Mutating a minibinder against endoribonuclease YbeY

The target is endoribonuclease YbeY from Nitrospinota: MPVFINDDHKDHLINIELLKTQGESILLILEHENHELSVLLADDKSIRALNKQYRGIDQTTDVLSFSQNIKEEMEPSSHLMGDVVISTVTAKRQASEHGLTLEEEIVLLLIHGTLHLLGFDHERSGEEAYQMKKKTQELFSRVYPNKKPHESCSLYSY

The starting binder is a 91-residue minibinder: QSALRRVLRRVAVQFRLFGVELGREFGGRPIDPAEAERFLRRAIRRNEQAREHEDLLVRFFRRLARRSRTYDELAERILQRFAAFMREAVR

The predicted pose of the binder on its target:
Amino acid sequence: MPVFINDDHKDHLINIELLKTQGESILLILEHENHELSVLLADDKSIRALNKQYRGIDQTTDVLSFSQNIKEEMEPSSHLMGDVVISTVTAKRQASEHGLTLEEEIVLLLIHGTLHLLGFDHERSGEEAYQMKKKTQELFSRVYPNKKPHESCSLYSY
Amino acid sequence: QSALRRVLRRVAVQFRLFGVELGREFGGRPIDPAEAERFLRRAIRRNEQAREHEDLLVRFFRRLARRSRTYDELAERILQRFAAFMREAVR
């Protein structure tokens, strides 16, 4: 089952094989183990360019999710979920604020981005935001059962 | 054609960024085919999903490059070609 981790820069020390295994575990828990997930570890310049191009926001961000275009749905040779792009630079800064290691923060962002690819949302309604946060808490605790982000972490805490 | 489309879907994000990098790095300079191909092969070899399809991707890139005079024009063609695979991003 393929979770693909592409690392566009090497100014961090992230265990890529562990992250791949954690991503595969997340997909298994979500009952999507037959799907492909592409993860890009990027810098702030790269994610800012994508954010400007696709959301019209010329700012860096921590994570972006890109779903597959409907035009390709007639070619079912693989189960492509889409792409999750994570800025390791922003993640390192946020990890400190959240009381997490960089690797723990990246897993949190990966969970968030993956849930978006599955249709979860936190902006359309309070009920959907609650369900997304509840699922985030469940998945994160399964990967890191003895860890809890600080209450400042909006992806995890109410 | 089907095989190319499948590969392009898998690498769309990375190669969209490759187009951005071309514009930033080289800008309005005339294309040097050897330089452009070296830059592309480096990007392909860094991408786990692209490495096994290097020859296919190089042929695709060469088609776009032949229709471009400058790196800015090539970057724009890359962005346009990959836009069909990714229309919305969510944070």
């Amino acid at each position: 089952m393929p979770v693909f981790i592409n690392d566009d820069h090497k100014d961090h020390l992230i265990n890529i094989e562990l992250l791949k295994t954690q991503g595969e575990s997340i997909l298994l828990i979500l009952e999507h183990e037959n799907h492909e997930l592409s993860v890009l570890l990027a810098d702030d310049k790269s994610i800012r360019a994508l954010n400007k191009q696709y959301r019209g926001i010329d700012q860096t961000t921590d994570v972006l999710s890109f779903s597959q275009n409907i035009k390709e749905e007639m070619e079912p040779s693989s189960h492509l979920m889409g792409d999750v792009v994570i800025s390791t630079v922003t993640a390192k800064r946020q990890a400190s604020e959240h009381g997490l290691t960089l690797e723990e923060e990246i897993v949190l962002l990966l969970i968030h981005g993956t849930l978006h690819l599955l249709g979860f949302d936190h902006e359309r309604s309070g009920e959907e935001a609650y369900q997304m946060k509840k699922k985030t808490q469940e998945l994160f605790s399964r990967v890191y059962p003895n860890k809890k982000p600080h209450e400042s972490c909006s992806l995890y805490s109410y | 054609q089907s095989a190319l489309r499948r590969v392009l879907r898998r690498v769309a994000v990375q190669f969209r960024l490759f187009g951005v990098e071309l514009g930033r790095e080289f800008g309005g300079r005339p294309i040097d085919p050897a330089e452009a191909e070296r830059f592309l092969r480096r990007a392909i070899r860094r991408n786990e999903q692209a490495r096994e399809h290097e020859d296919l991707l190089v042929r695709f890139f060469r088609r776009l490059a032949r229709r471009s005079r400058t790196y800015d024009e090539l970057a724009e063609r890359i962005l346009q070609r990959f836009a069909a695979f990714m229309r919305e991003a969510v944070r």

All structures and changes in binding described here are computed predictions, and none has been measured.

What does R16Y do to the starting binder? R16, in the binder's first helix, lies against target Q53 and Y54 and hydrogen-bonds to Y54. The mutation is predicted to be very helpful. Tyrosine gives up the hydrogen bond but keeps both neighbors and reaches target L50, so a ring probably suits this partly nonpolar patch better than a flexible, charged chain. This variant becomes the parent sequence, against which each new variant is built and judged until one improves on it.

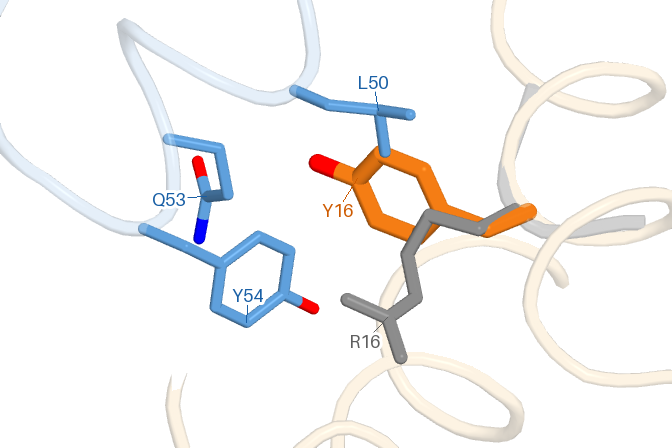
R16Y beside target L50, Q53 and Y54, with the old side chain in gray, the new one in orange and target residues in blue. Dashes in these pictures mark polar contacts in a single prediction; some don't hold up in repeat predictions, and the text doesn't count them.

How does R10H fare? Binder R10, in the same helix, forms a salt bridge with target E36 and touches L80. Histidine here is predicted to be harmful. It retains L80 and hydrogen-bonds to E36, but the salt bridge goes, as do binder Q49's hydrogen bonds to target E36 and S38. A mostly neutral ring is likely a poorer partner for the glutamate.

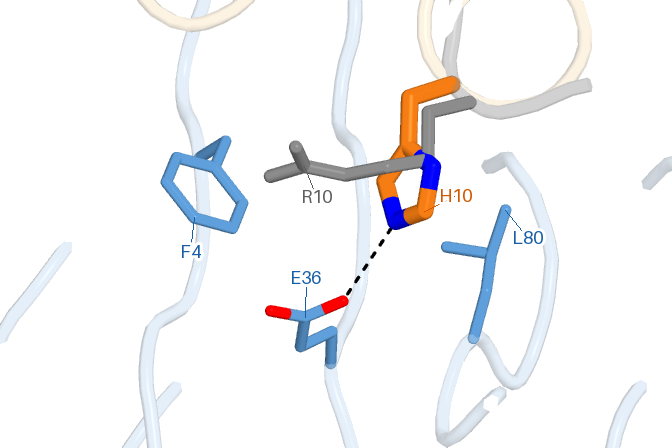
R10H with target F4, E36 and L80.

What happens when L17K and R87W are made together? Binder L17 rests against target S46 and L50, while R87, in the binder's terminal loop, touches target I70. The pair is predicted to be very harmful. No reliable bound arrangement emerges, so new contacts cannot be read. Placing a charge beside L50 may be costly, but the two mutations cannot be separated here.

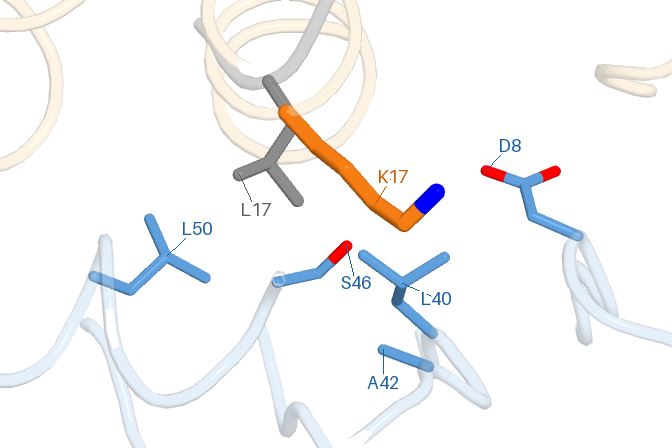
L17K with target D8, L40, A42, S46 and L50.

What about Q14L? Q14, in the binder's first helix, touches target N6 and hydrogen-bonds to D8. The variant is predicted to be harmful. Leucine makes no lasting contact with the target and may fit poorly beside these polar residues, though the lost hydrogen bond need not be the cause.

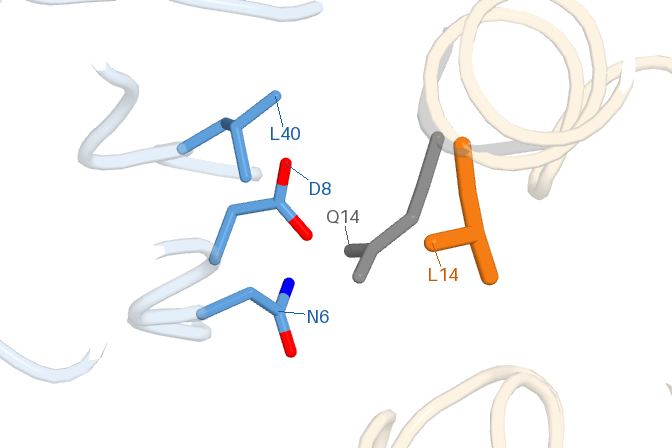
Q14L with target N6, D8 and L40.

What follows from V13Q? Binder V13 sits against target F66 and D83. This mutation is predicted to be severely harmful. Glutamine touches the same residues, while binder Y16 loses contact with target Y54. The likely trouble is a longer, polar side chain in a space that suits a compact, nonpolar one.

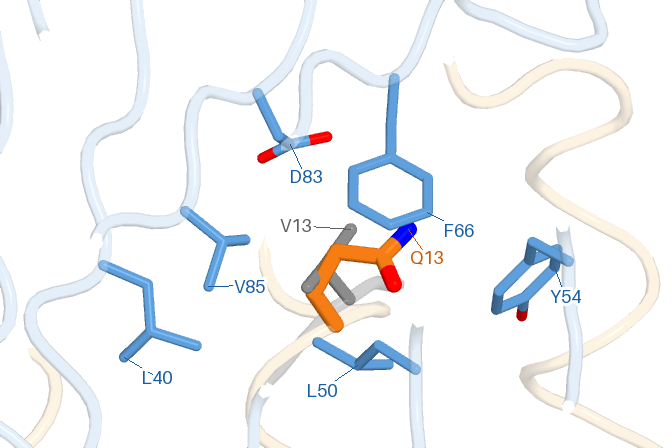
V13Q among target L40, L50, Y54, F66, D83 and V85.

How does the binder respond to R6A? Its R6, early in the first helix, only grazes target E75. The change is predicted to be harmless, with no real gain either. Alanine has no persistent target contact, which suggests the arginine contributes little. The parent sequence keeps R6.

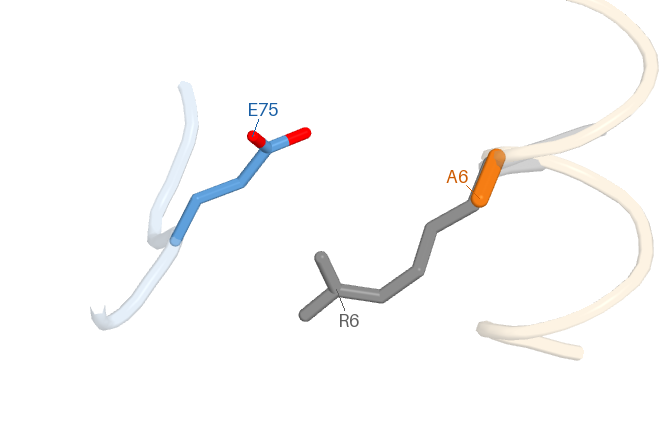
R6A near target E75.

And M86G? M86, in the binder's terminal loop, leans on target Y54 and F66. Removing its side chain is predicted to be harmless, leaving the design about level. Glycine just brushes Y54, and binder Q14 exchanges target D8 for S38 as a hydrogen-bond partner. Methionine's contacts appear dispensable, but the variant is not carried forward.

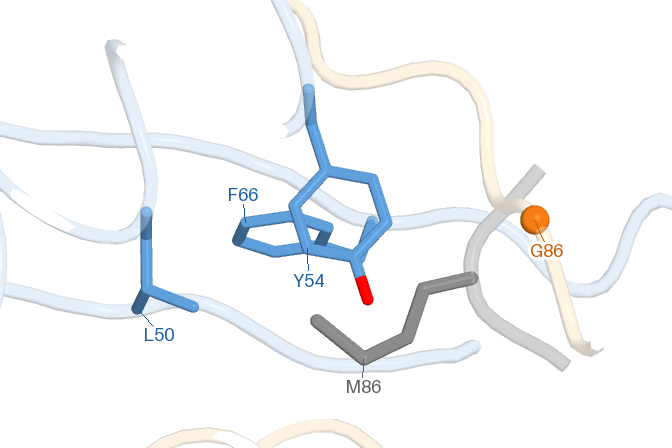
M86G with target L50, Y54 and F66.

What comes of combining V11A with Y16R? Binder V11 has no regular target contact, whereas Y16 covers target L50, Q53 and Y54. Together the mutations are predicted to be very harmful. A11 also stays clear of the target, and R16 hydrogen-bonds to Q53 and Y54 but misses L50. Since this undoes R16Y, losing the ring is the probable cause, although V11A is not tested alone.

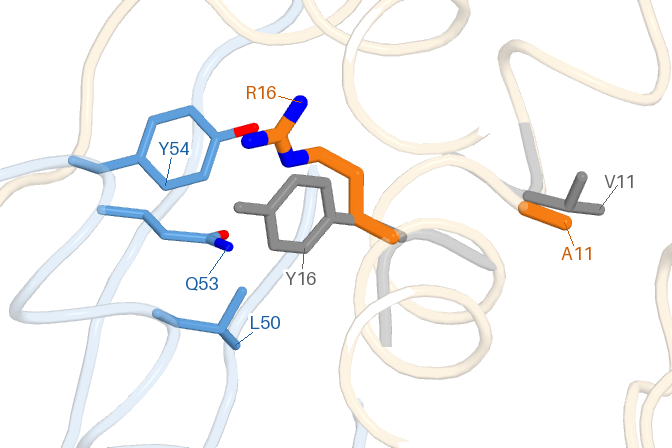
Y16R and V11A, with target L50, Q53 and Y54.

What does L17R do? In the parent sequence, binder L17 still meets target S46 and L50. The mutation is predicted to be strongly harmful. Arginine keeps S46 and forms a salt bridge with target D8, but leaves L50, and binder Q14 loses its bond to D8. An added charge pair apparently cannot replace the nonpolar contact, a reading that also fits the variant containing L17K.

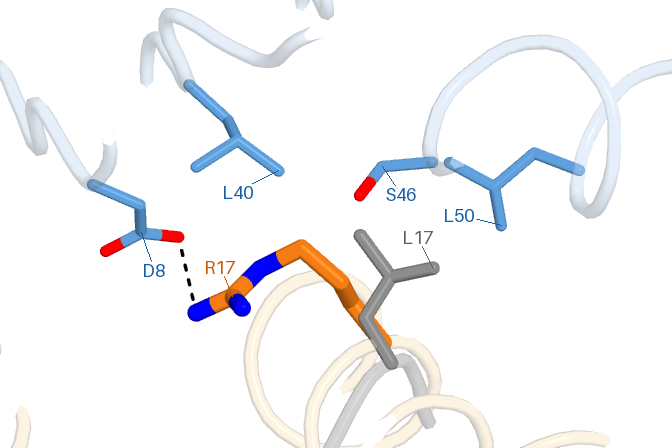
L17R with target D8, L40, S46 and L50.

How does A89P turn out? A89, near the end of the binder's terminal loop, contacts target R55 and F66. Proline is predicted to be helpful. It keeps both contacts and adds target Y54 and L64. Its ring probably fills this largely nonpolar site more fully and may also stiffen the loop. A89P joins R16Y in the parent sequence.

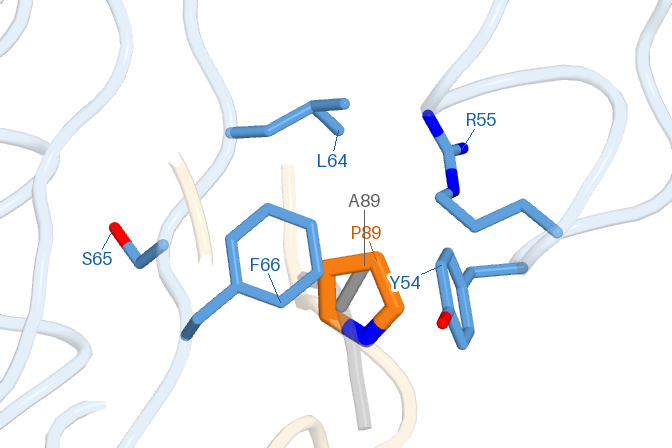
A89P with target Y54, R55, L64, S65 and F66.

What is the effect of Q14P together with M86I? Binder Q14 hydrogen-bonds to target D8, and binder M86 lies against target Y54 and F66. The combination is predicted to be helpful. P14 drops the hydrogen bond and lightly touches target L40 and D83, while I86 keeps both aromatic neighbors. The contacts do not explain the gain, and neither mutation can be credited alone, but the bond to D8 is evidently not essential. Both enter the parent sequence.

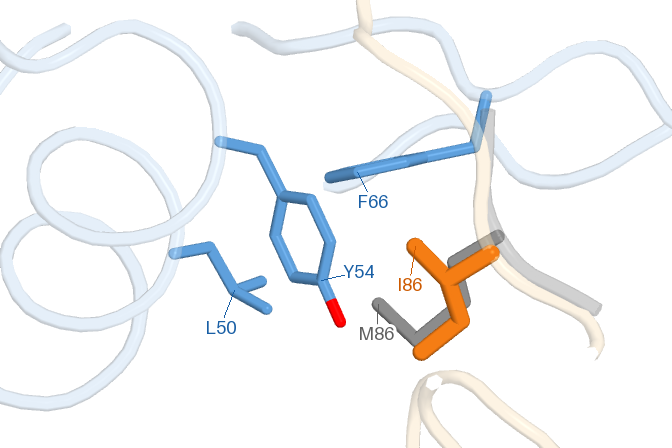
M86I with target L50, Y54 and F66.

What about R24Y with Q49Y? R24, in the binder's first helix, skims target K45 and A49. Q49, in a middle loop of the binder, touches target F4 and hydrogen-bonds to N6, E36 and S38. This variant is predicted to be very harmful. Y24 contacts and hydrogen-bonds to K45, but Y49 has no stable partner, and binder E48 loses its backbone bond to target N6. Losing the glutamine's network is the likelier cause, though neither mutation is isolated.

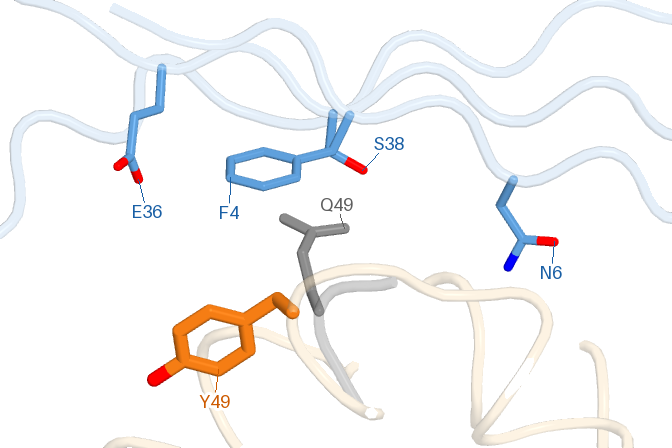
Q49Y with target F4, N6, E36 and S38.

How does V20L compare? Binder V20, in the first helix, is only in faint contact with target A49. The swap is predicted to be harmless, without being an improvement. Leucine touches A49 just as lightly, suggesting a peripheral position where extra bulk adds little. Valine stays.

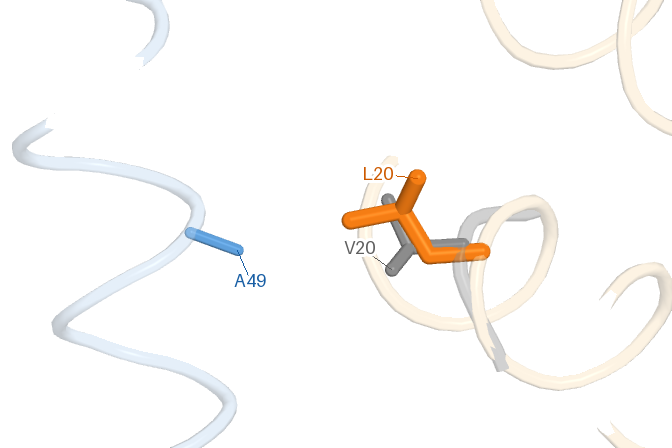
V20L beside target A49.

What happens with E48D? E48, in the binder's middle loop, rests against target F4 and hydrogen-bonds through its backbone to N6. Although it preserves the charge, the mutation is predicted to be harmful. Aspartate only brushes F4 and N6, and neighboring binder Q49 loses its bonds to target N6 and E36. The shorter side chain may seat the loop less well against the target's strands.

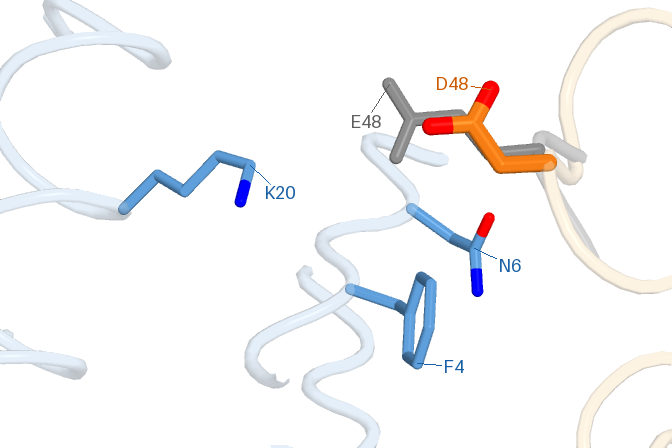
E48D with target F4, N6 and K20.

And N47S, next door? Binder N47 makes a glancing contact with target N6. Serine is predicted to be harmful. It gains a hydrogen bond to N6, but binder E48 and Q49 both lose theirs to that residue. The new bond seems to come at the expense of a better arrangement.

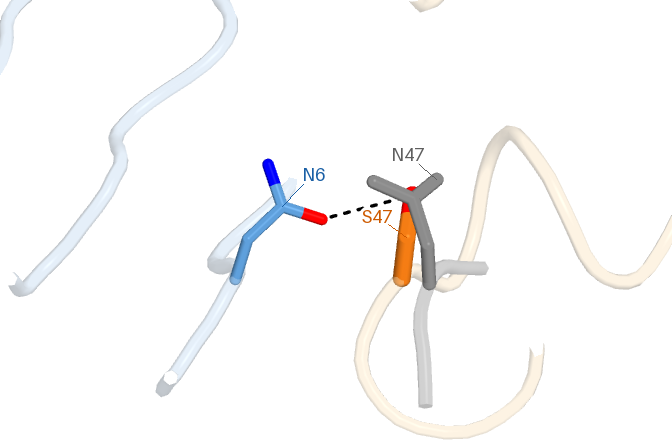
N47S beside target N6.

What does R87H change? Binder R87 now only skirts target Y54, F66 and E72. This mutation is predicted to be harmless and essentially neutral. Histidine has similarly slight contacts, with target Y54, F66, S67 and N69, so the position probably carries little of the interface. The parent sequence retains arginine.

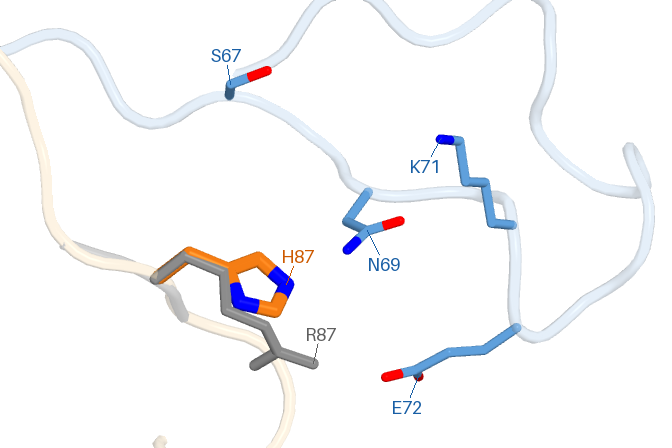
R87H with target S67, N69, K71 and E72.

How does R9Y fare? R9, in the binder's first helix, lies against target Q68. The variant is predicted to be harmful. Tyrosine keeps that contact, hydrogen-bonds to the Q68 backbone and reaches target L80, so the contacts do not account for the result. Possibly arginine's positive charge matters near this glutamate-rich target loop.

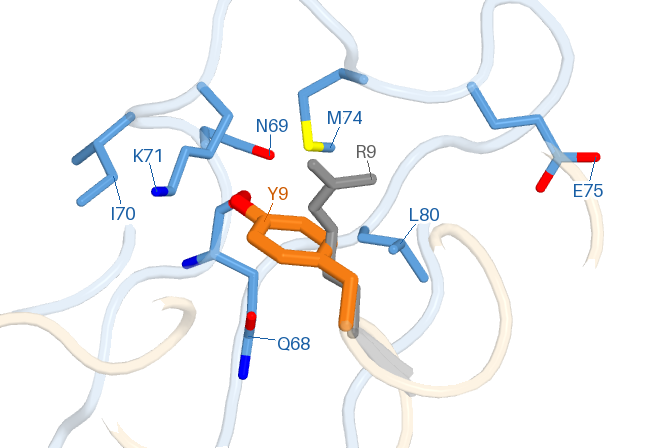
R9Y with target Q68, N69, I70, K71, M74, E75 and L80.

The best design carries Q14P, R16Y, M86I and A89P. It is predicted to bind far better than the starting binder, with a confidently modelled interface: QSALRRVLRRVAVPFYLFGVELGREFGGRPIDPAEAERFLRRAIRRNEQAREHEDLLVRFFRRLARRSRTYDELAERILQRFAAFIREPVR

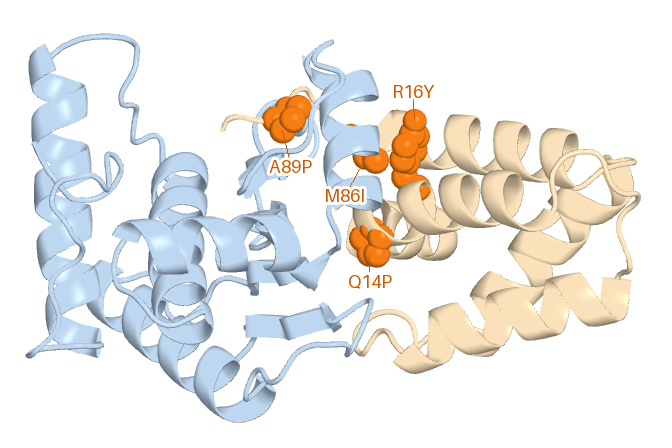
The whole final complex, with the target in pale blue, the binder in pale orange and side chains that differ from the start as orange spheres.

So what does this target want from a binder? Along the binder's first helix, the predictions favor a compact nonpolar residue at 13 against target F66 and D83, an aromatic ring at 16 against target L50 and Y54, and leucine at 17 against target S46 and L50. They also favor arginine at binder positions 9 and 10, the latter paired with target E36. In the binder's middle loop they favor keeping N47, E48 and Q49, an arrangement that meets target F4 and hydrogen-bonds to N6, E36 and S38.

In the binder's terminal loop, the predictions favor proline at 89, against target Y54, R55, L64 and F66. Binder I86 is favored in combination with P14, with their separate contributions unknown. Binder V90 and R91 stay anchored, through a backbone bond to target S65 and a salt bridge to target D62 respectively, but neither is varied. Binder positions 6, 20 and 87 tolerate the single mutations tried there.

The predictions argue against glutamine at binder position 13, leucine at 14, positive charge at 16 or 17, and disturbing the middle loop. A new hydrogen bond or salt bridge is not by itself a sign of better predicted binding, especially when it displaces a nonpolar contact or an existing network.